A tryptophan is the most distinctive residue of this binding site, its broad ring lying among other aromatic side chains on a helical surface that also has an acidic stretch. The target is Sigma-70 region 2 from Sphingobacterium spiritivorum, and the binder is a nanobody of 125 residues. All structures here are predicted, and every binding outcome is computed from them rather than measured.

Target sequence: MPKETDYNTLSDQQLMILIGQDDYAGFTALYLRHIQELIQYARRLHTDEEESNDFVQEVFASLWMRRHELNLDTPLAWLYMSVRKQMLHSLRKTKKQRQIH

Starting nanobody: QVQLVESGGGSVQAGGSLRLSCAASGNTSSRFTMGWFRQGPGKEREGVASIALRIGITYYTDSVKGRFTISQDNAKNTIYLQMNSLKPEDTAMYFCAGQRFLFPEGPRAKAYAYWGRGTQVTVSS

Backbone model:
């Protein structure tokens, strides 16, 4: 029988180590583990449901793209903080655009 | 709403090449994964290739690996399917599809929310 890594038994920290080694299956596991709770969190902070989903997707994309530079003690806390930052960045960008026009 | 328009289909001899294009318009900010599906006569629609746009991760069904290449041009909101070494069994209606989630759930059509009308590819022996 082929050996299979049971990603569901790994901690978030263990998944981040694998992600740093370009393990896309590890990234998939982290994503599926947390995606719904992060979307719900974003929706509580932001009224536009579609934008809330997009913020969360962007955070996961950023985690993957920065996987070789990130050293996260608490990956879930980083994910929540990053969603909040995406929302705040969006609000500042809108305010800045309004001031220019 | 996202609108998807395929182009580049046609007829070729076995061993030939075609390049499909899928241009997206409308609210493209909600487009995180795009893919190509195909449906041959009397068959179910099957996933061919997909790309997670922001991270560049691609998937190919086994029967097209090494022959087909999915790519993107984000400036034009367009994805492509380069099809080389075409075989008669590649004959199908090819559909462009998109979904709102970064991560494709494999070649399952149910995960895709946006669909083009398709472009016919016919490969003669």

Numbering runs sequentially along each chain rather than following an antibody scheme. The target's nonpolar patch includes Tyr24, Phe27, Tyr31, Phe60, Ala61, Trp64 and Met65, and its polar stretch comprises Glu50, Asn53, Asp54, Gln57 and Glu58. The nanobody meets them with its three binding loops, CDR1, CDR2 and CDR3. Each step mutates the current lead, the best design so far, beginning with the starting nanobody.

## Step 1: Phe32Arg/Ile55Trp

The binder's Phe32, in CDR1, rests against the target's Asp54 and Gln57, while Ile55, in CDR2, lies against target Ala61, Trp64 and Met65. Replacing both brings a large predicted loss of affinity, and the pair is dropped. The variant cannot be placed reliably on the target. Tryptophan may be too bulky for the space isoleucine fills, but the loss cannot be assigned to either mutation alone.

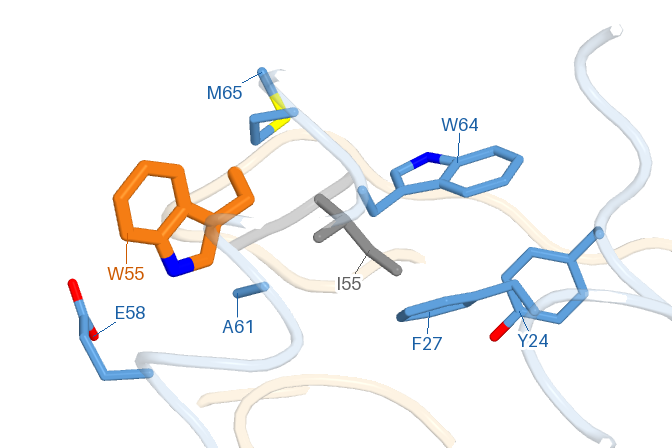
Ile55Trp is shown near Ala61, Trp64 and Met65, with the old side chain in gray, the new one in orange and target residues in blue. Here and below, any dashes link polar atoms that lie close in one sampled model; the text goes by what most predictions agree on, which may be fewer bonds.

## Step 2: Ile55Phe

This time only Ile55 changes, giving an aromatic ring to the position facing target Ala61, Trp64 and Met65. Carrying Ile55Phe, the binder is predicted to bind worse than the current lead, so isoleucine stays. Again no dependable pose emerges. Phenylalanine is also hydrophobic, which suggests a problem of shape: a compact, branched side chain may fit where a rigid ring does not.

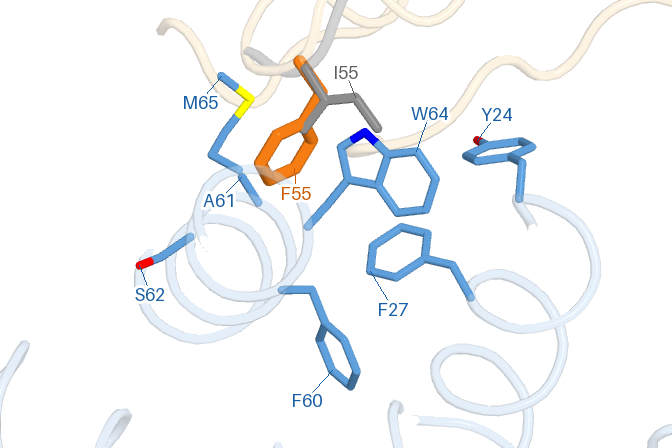
Ile55Phe is shown near target Ala61, Trp64 and Met65, with the variant laid onto the earlier design's pose.

## Step 3: Ile57Asn

The binder's Ile57, also in CDR2, touches target Tyr24 and Trp64. When Ile57Asn is introduced, predicted binding is essentially unchanged, and the lead stands. Asparagine loses Trp64 but stays against Tyr24 and hydrogen-bonds to it, while binder Ile55 also reaches that tyrosine. Tyrosine offers both a ring and a polar group, so the new interactions plausibly offset the lost one.

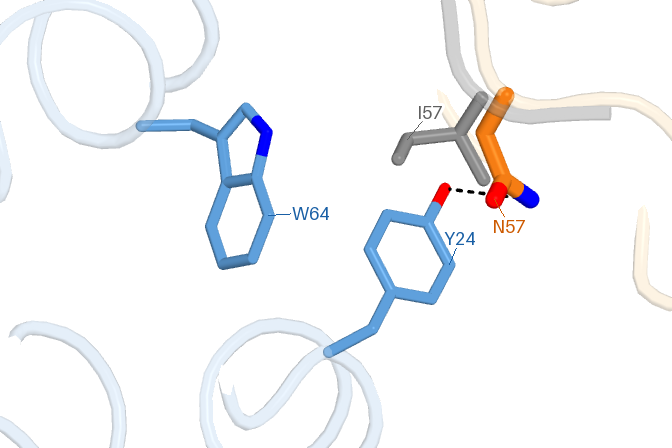
Ile57Asn is shown with target Tyr24 and Trp64.

## Step 4: Ala113Asp

Ala113, in the binder's CDR3, makes no lasting contact with the target. The computed outcome for Ala113Asp is a wash, and it is not kept. Aspartate also stays clear of the target, which probably explains why its charge matters little. Elsewhere, binder Phe101 picks up target Ile39, and binder Phe103 loses target Thr28.

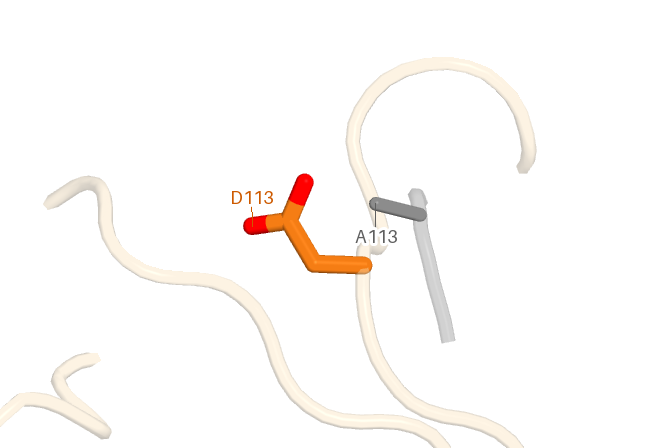
Ala113Asp is shown, with no target residue close enough to draw.

## Step 5: Lys110Glu

The binder's Lys110 is another CDR3 residue away from the interface, and glutamate reverses its charge. For this variant, predicted affinity holds steady, so the lead is unchanged. Glu110 finds no partner either and seems too distant to feel much repulsion from the target's acids.

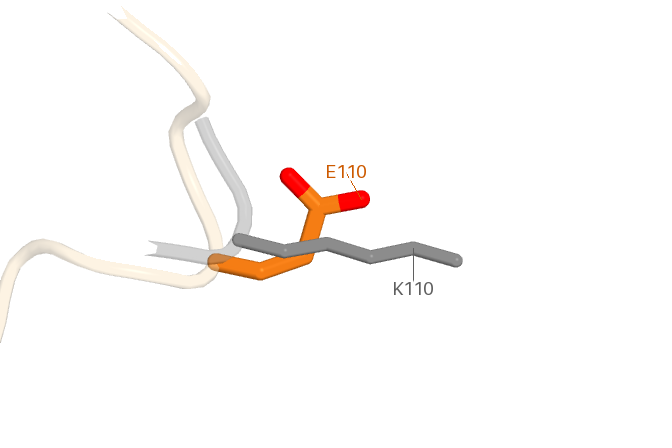
Lys110Glu is shown, with no target residue nearby.

## Step 6: Arg54Leu

Arg54, in the binder's CDR2, forms a salt bridge with target Glu58. Arg54Leu registers as a predicted loss of affinity and is set aside. The model gives no trustworthy arrangement of the complex. Leucine cannot pair with a carboxylate, so losing the salt bridge is the likely cause.

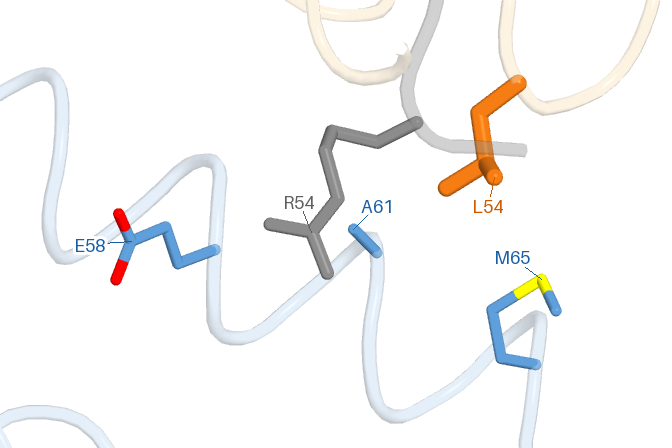
Arg54Leu is shown with target Glu58, Ala61 and Met65.

## Step 7: Phe103Trp

The binder's Phe103, in CDR3, sits against target Tyr24, Thr28 and Tyr31. With tryptophan here, the binder is expected to bind much like the current lead, which stays in place. The larger ring only grazes the two tyrosines, but the backbone of binder Leu102 gains a hydrogen bond to Tyr31. That bond may compensate for the looser fit.

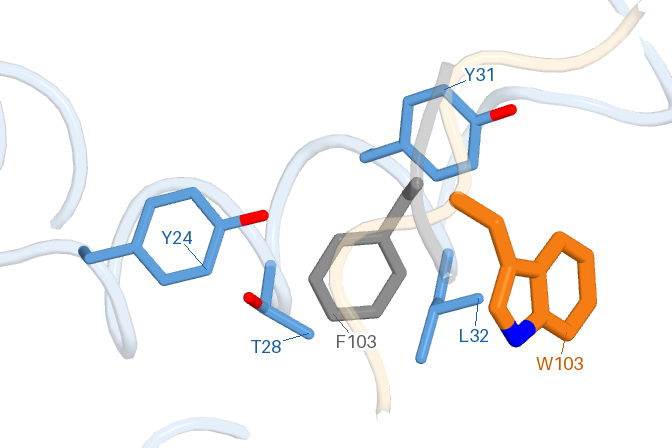
Phe103Trp is shown with target Tyr24, Thr28 and Tyr31.

## Step 8: Phe32Lys

Lysine now replaces the binder's Phe32, which leans on target Asp54 and Gln57. The mutation leaves predicted binding essentially where it was and is not adopted. Lys32 touches Asp54 without forming a salt bridge and loses Gln57, while binder Phe101 gains target Asn53. A long side chain can apparently stand in for the ring, but placing a positive charge near an acid does not guarantee a gain.

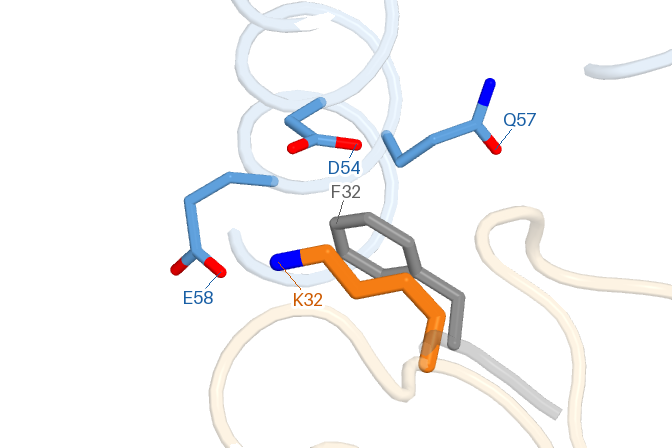
Phe32Lys is shown with target Asp54, Gln57 and Glu58.

## Step 9: Phe101Tyr/Pro104Phe

In the binder's CDR3, Phe101 contacts target Gln57, and Pro104 just brushes target Tyr24. Against the current lead, the modelled outcome is neither gain nor loss, and the pair is not retained. Tyr101 reaches both Asn53 and Gln57, Phe104 makes no persistent contact, and binder Phe103 loses target Thr28. These shifts may cancel, though the individual effects cannot be separated.

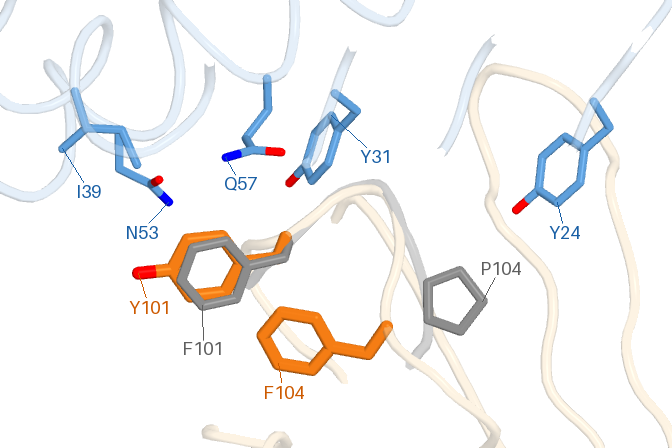
Phe101Tyr/Pro104Phe is shown with target Tyr24, Tyr31, Asn53 and Gln57.

## Step 10: Arg31Val

The binder's Arg31, in CDR1, has no regular partner on the target. For the Arg31Val variant, predicted affinity improves, and it becomes the current lead. Valine does not touch the target either, but neighboring Phe32 now extends to target Glu58. The benefit is probably indirect, perhaps because a small, branched residue helps position the loop.

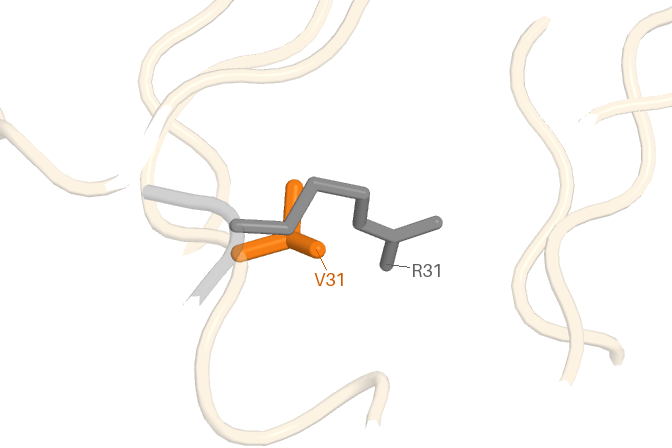
Arg31Val is shown, with no target residue within drawing range.

## Step 11: Phe32Val/Leu102Met

The binder's Phe32 now spans target Asp54, Gln57 and Glu58. Its Leu102 nestles among target Phe27, Tyr31, Phe60 and Ala61, with a backbone hydrogen bond to Gln57. The prediction flags a large loss of affinity for this pair, which is discarded.

Val32 retains only Gln57. Met102 keeps leucine's contacts and adds a backbone hydrogen bond to Tyr31, while binder Phe101 gains target Ile39. The contacts point to valine being too short, but neither mutation is tried alone, and methionine's flexibility could also carry a cost.

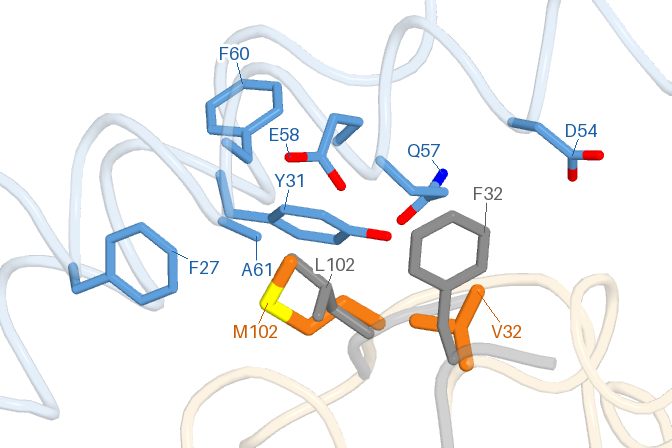
Phe32Val/Leu102Met is shown with target Phe27, Tyr31, Asp54, Gln57, Glu58, Phe60 and Ala61.

## Step 12: Ala52Leu/Pro104Phe

Neither Ala52 in the binder's CDR2 nor Pro104 in CDR3 consistently touches the target in the current lead. Carrying both mutations, the binder is predicted to bind better, and this becomes the lead. Leu52 settles against target Tyr24 and Phe104 skims the same residue, while binder Leu102 loses target Tyr31. Extra nonpolar surface around Tyr24 may help. Pro104Phe appeared in step 9 without a gain, but its partner and background differed, so the credit here stays with the pair.

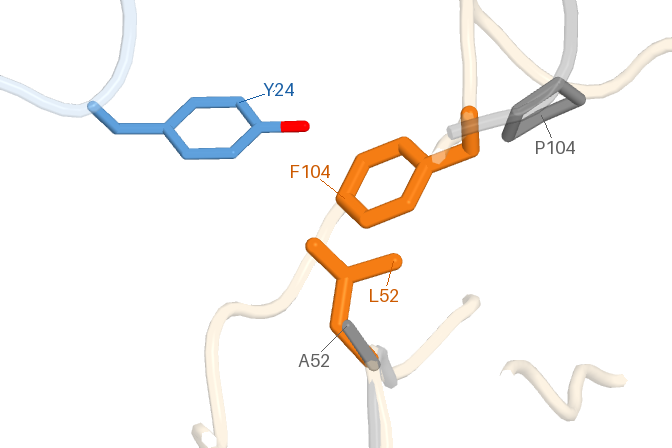
Ala52Leu/Pro104Phe is shown near target Tyr24, with the old binder laid onto the new pose.

## Step 13: Arg54Phe

The binder's Arg54 now lies along target Glu58 and Ala61, still forming its salt bridge to Glu58. When phenylalanine is introduced, predicted binding is greatly weakened, so arginine stays. As with leucine, the complex has no reliable pose. Both an aliphatic and an aromatic replacement fall short, strengthening the inference that this position needs to pair with the acid.

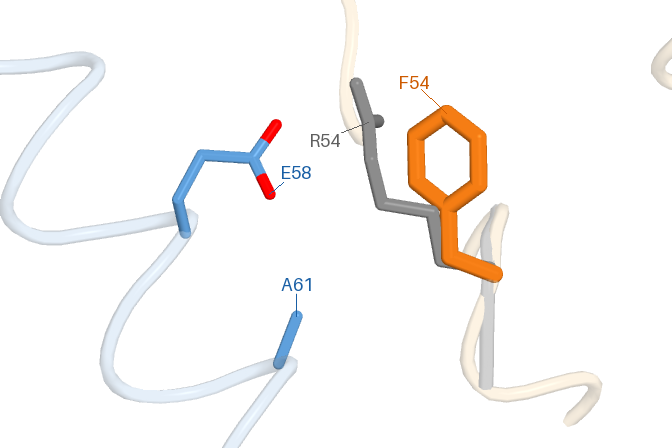
Arg54Phe is shown near target Glu58 and Ala61, with the variant laid onto the earlier design's pose.

## Step 14: Leu52Ile

The binder's Leu52 touches target Tyr24, and isoleucine moves its branch closer to the backbone. The computed outcome is a gain over the current lead, and Ile52 is carried forward.

Ile52 itself has no stable target contact. Instead, binder Ile55 gains Tyr24 and Phe27, with a backbone hydrogen bond to Tyr24, and gives up Met65. Binder Ile57 loses target Trp64, and binder Leu102 loses target Ala61. The branching probably reseats CDR2 toward Tyr24, a trade that seems to outweigh the lost contacts.

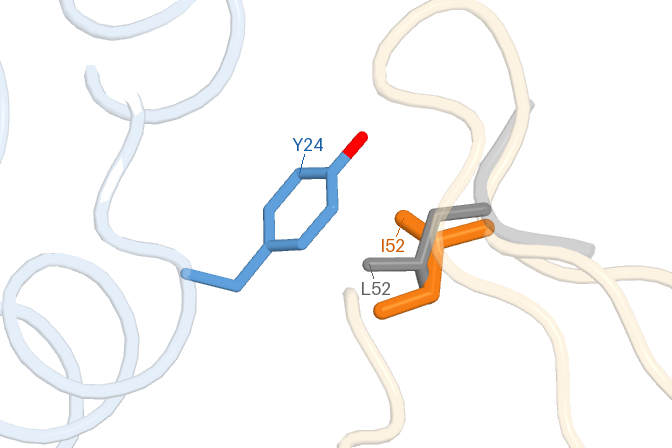
Leu52Ile is shown with target Tyr24.

## Step 15: Gly56Leu

Gly56, between the binder's Ile55 and Ile57, lightly touches target Tyr24. For the Gly56Leu variant, predicted affinity declines, and glycine is retained. Leucine makes no lasting contact, so the contacts explain little. Glycine allows backbone angles that other residues resist, and this loop may need them.

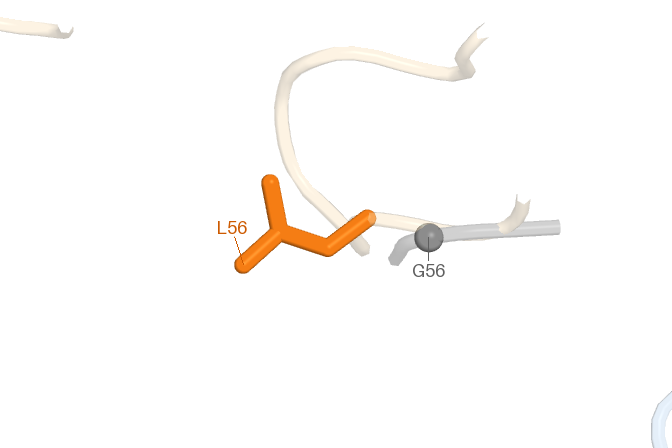
Gly56Leu is shown, with no target residue close enough to appear.

## Step 16: Pro107Leu

Pro107, in the binder's CDR3, sits apart from the target. Pro107Leu comes out as a predicted loss of affinity and is not kept. Leucine also stays off the target, yet binder Ile55 loses both its side-chain contact and its backbone hydrogen bond with target Tyr24. Proline's rigidity may hold CDR3 in a shape that supports the seating of CDR2.

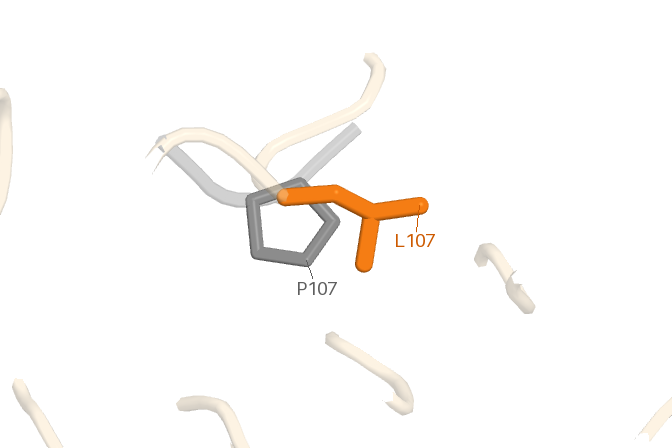
Pro107Leu is shown, with no target residue in range.

## What this target wants

The best design is the lead from step 14, which differs from the start by Arg31Val/Ala52Ile/Pro104Phe. Its interface is modelled with confidence, and it is predicted to bind far better than the starting nanobody.

Final nanobody: QVQLVESGGGSVQAGGSLRLSCAASGNTSSVFTMGWFRQGPGKEREGVASIILRIGITYYTDSVKGRFTISQDNAKNTIYLQMNSLKPEDTAMYFCAGQRFLFFEGPRAKAYAYWGRGTQVTVSS

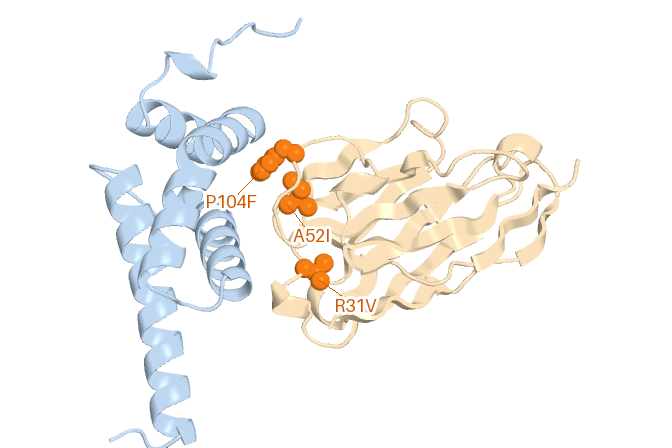
The whole final complex is shown with the target in pale blue, the binder in pale orange and the side chains that differ from the start as orange spheres.

Along the polar stretch, the predictions favor binder Arg54 paired with target Glu58, and a large side chain such as Phe32 across target Asp54, Gln57 and Glu58. Binder Arg100, never varied, forms salt bridges with target Glu50 and Asp54 and a backbone hydrogen bond to Asn53. Binder Ser30 hydrogen-bonds to Asp54, and the aromatic ring of Phe101 rests on Gln57.

On the nonpolar patch, they favor a compact, branched Ile55 against target Tyr24, Phe27, Ala61 and Trp64, with its backbone bonded to Tyr24. Binder Leu102 meets target Phe27 and Tyr31 and bonds through its backbone to Gln57. In the final model, Phe104 covers target Phe27, Thr28 and Tyr31, taking over much of Phe103's original role. Binder position 57, beside Tyr24, tolerates isoleucine or asparagine.

Behind these contacts, the predictions favor residues that appear to shape the binder's loops: branched Val31 and Ile52, flexible Gly56 and rigid Pro107. Adding negative charge at 110 or 113 offers no predicted benefit. The changes they weigh against are hydrophobic replacements for Arg54, aromatic rings at 55, leucine at 56 or 107, and the combination Phe32Val/Leu102Met.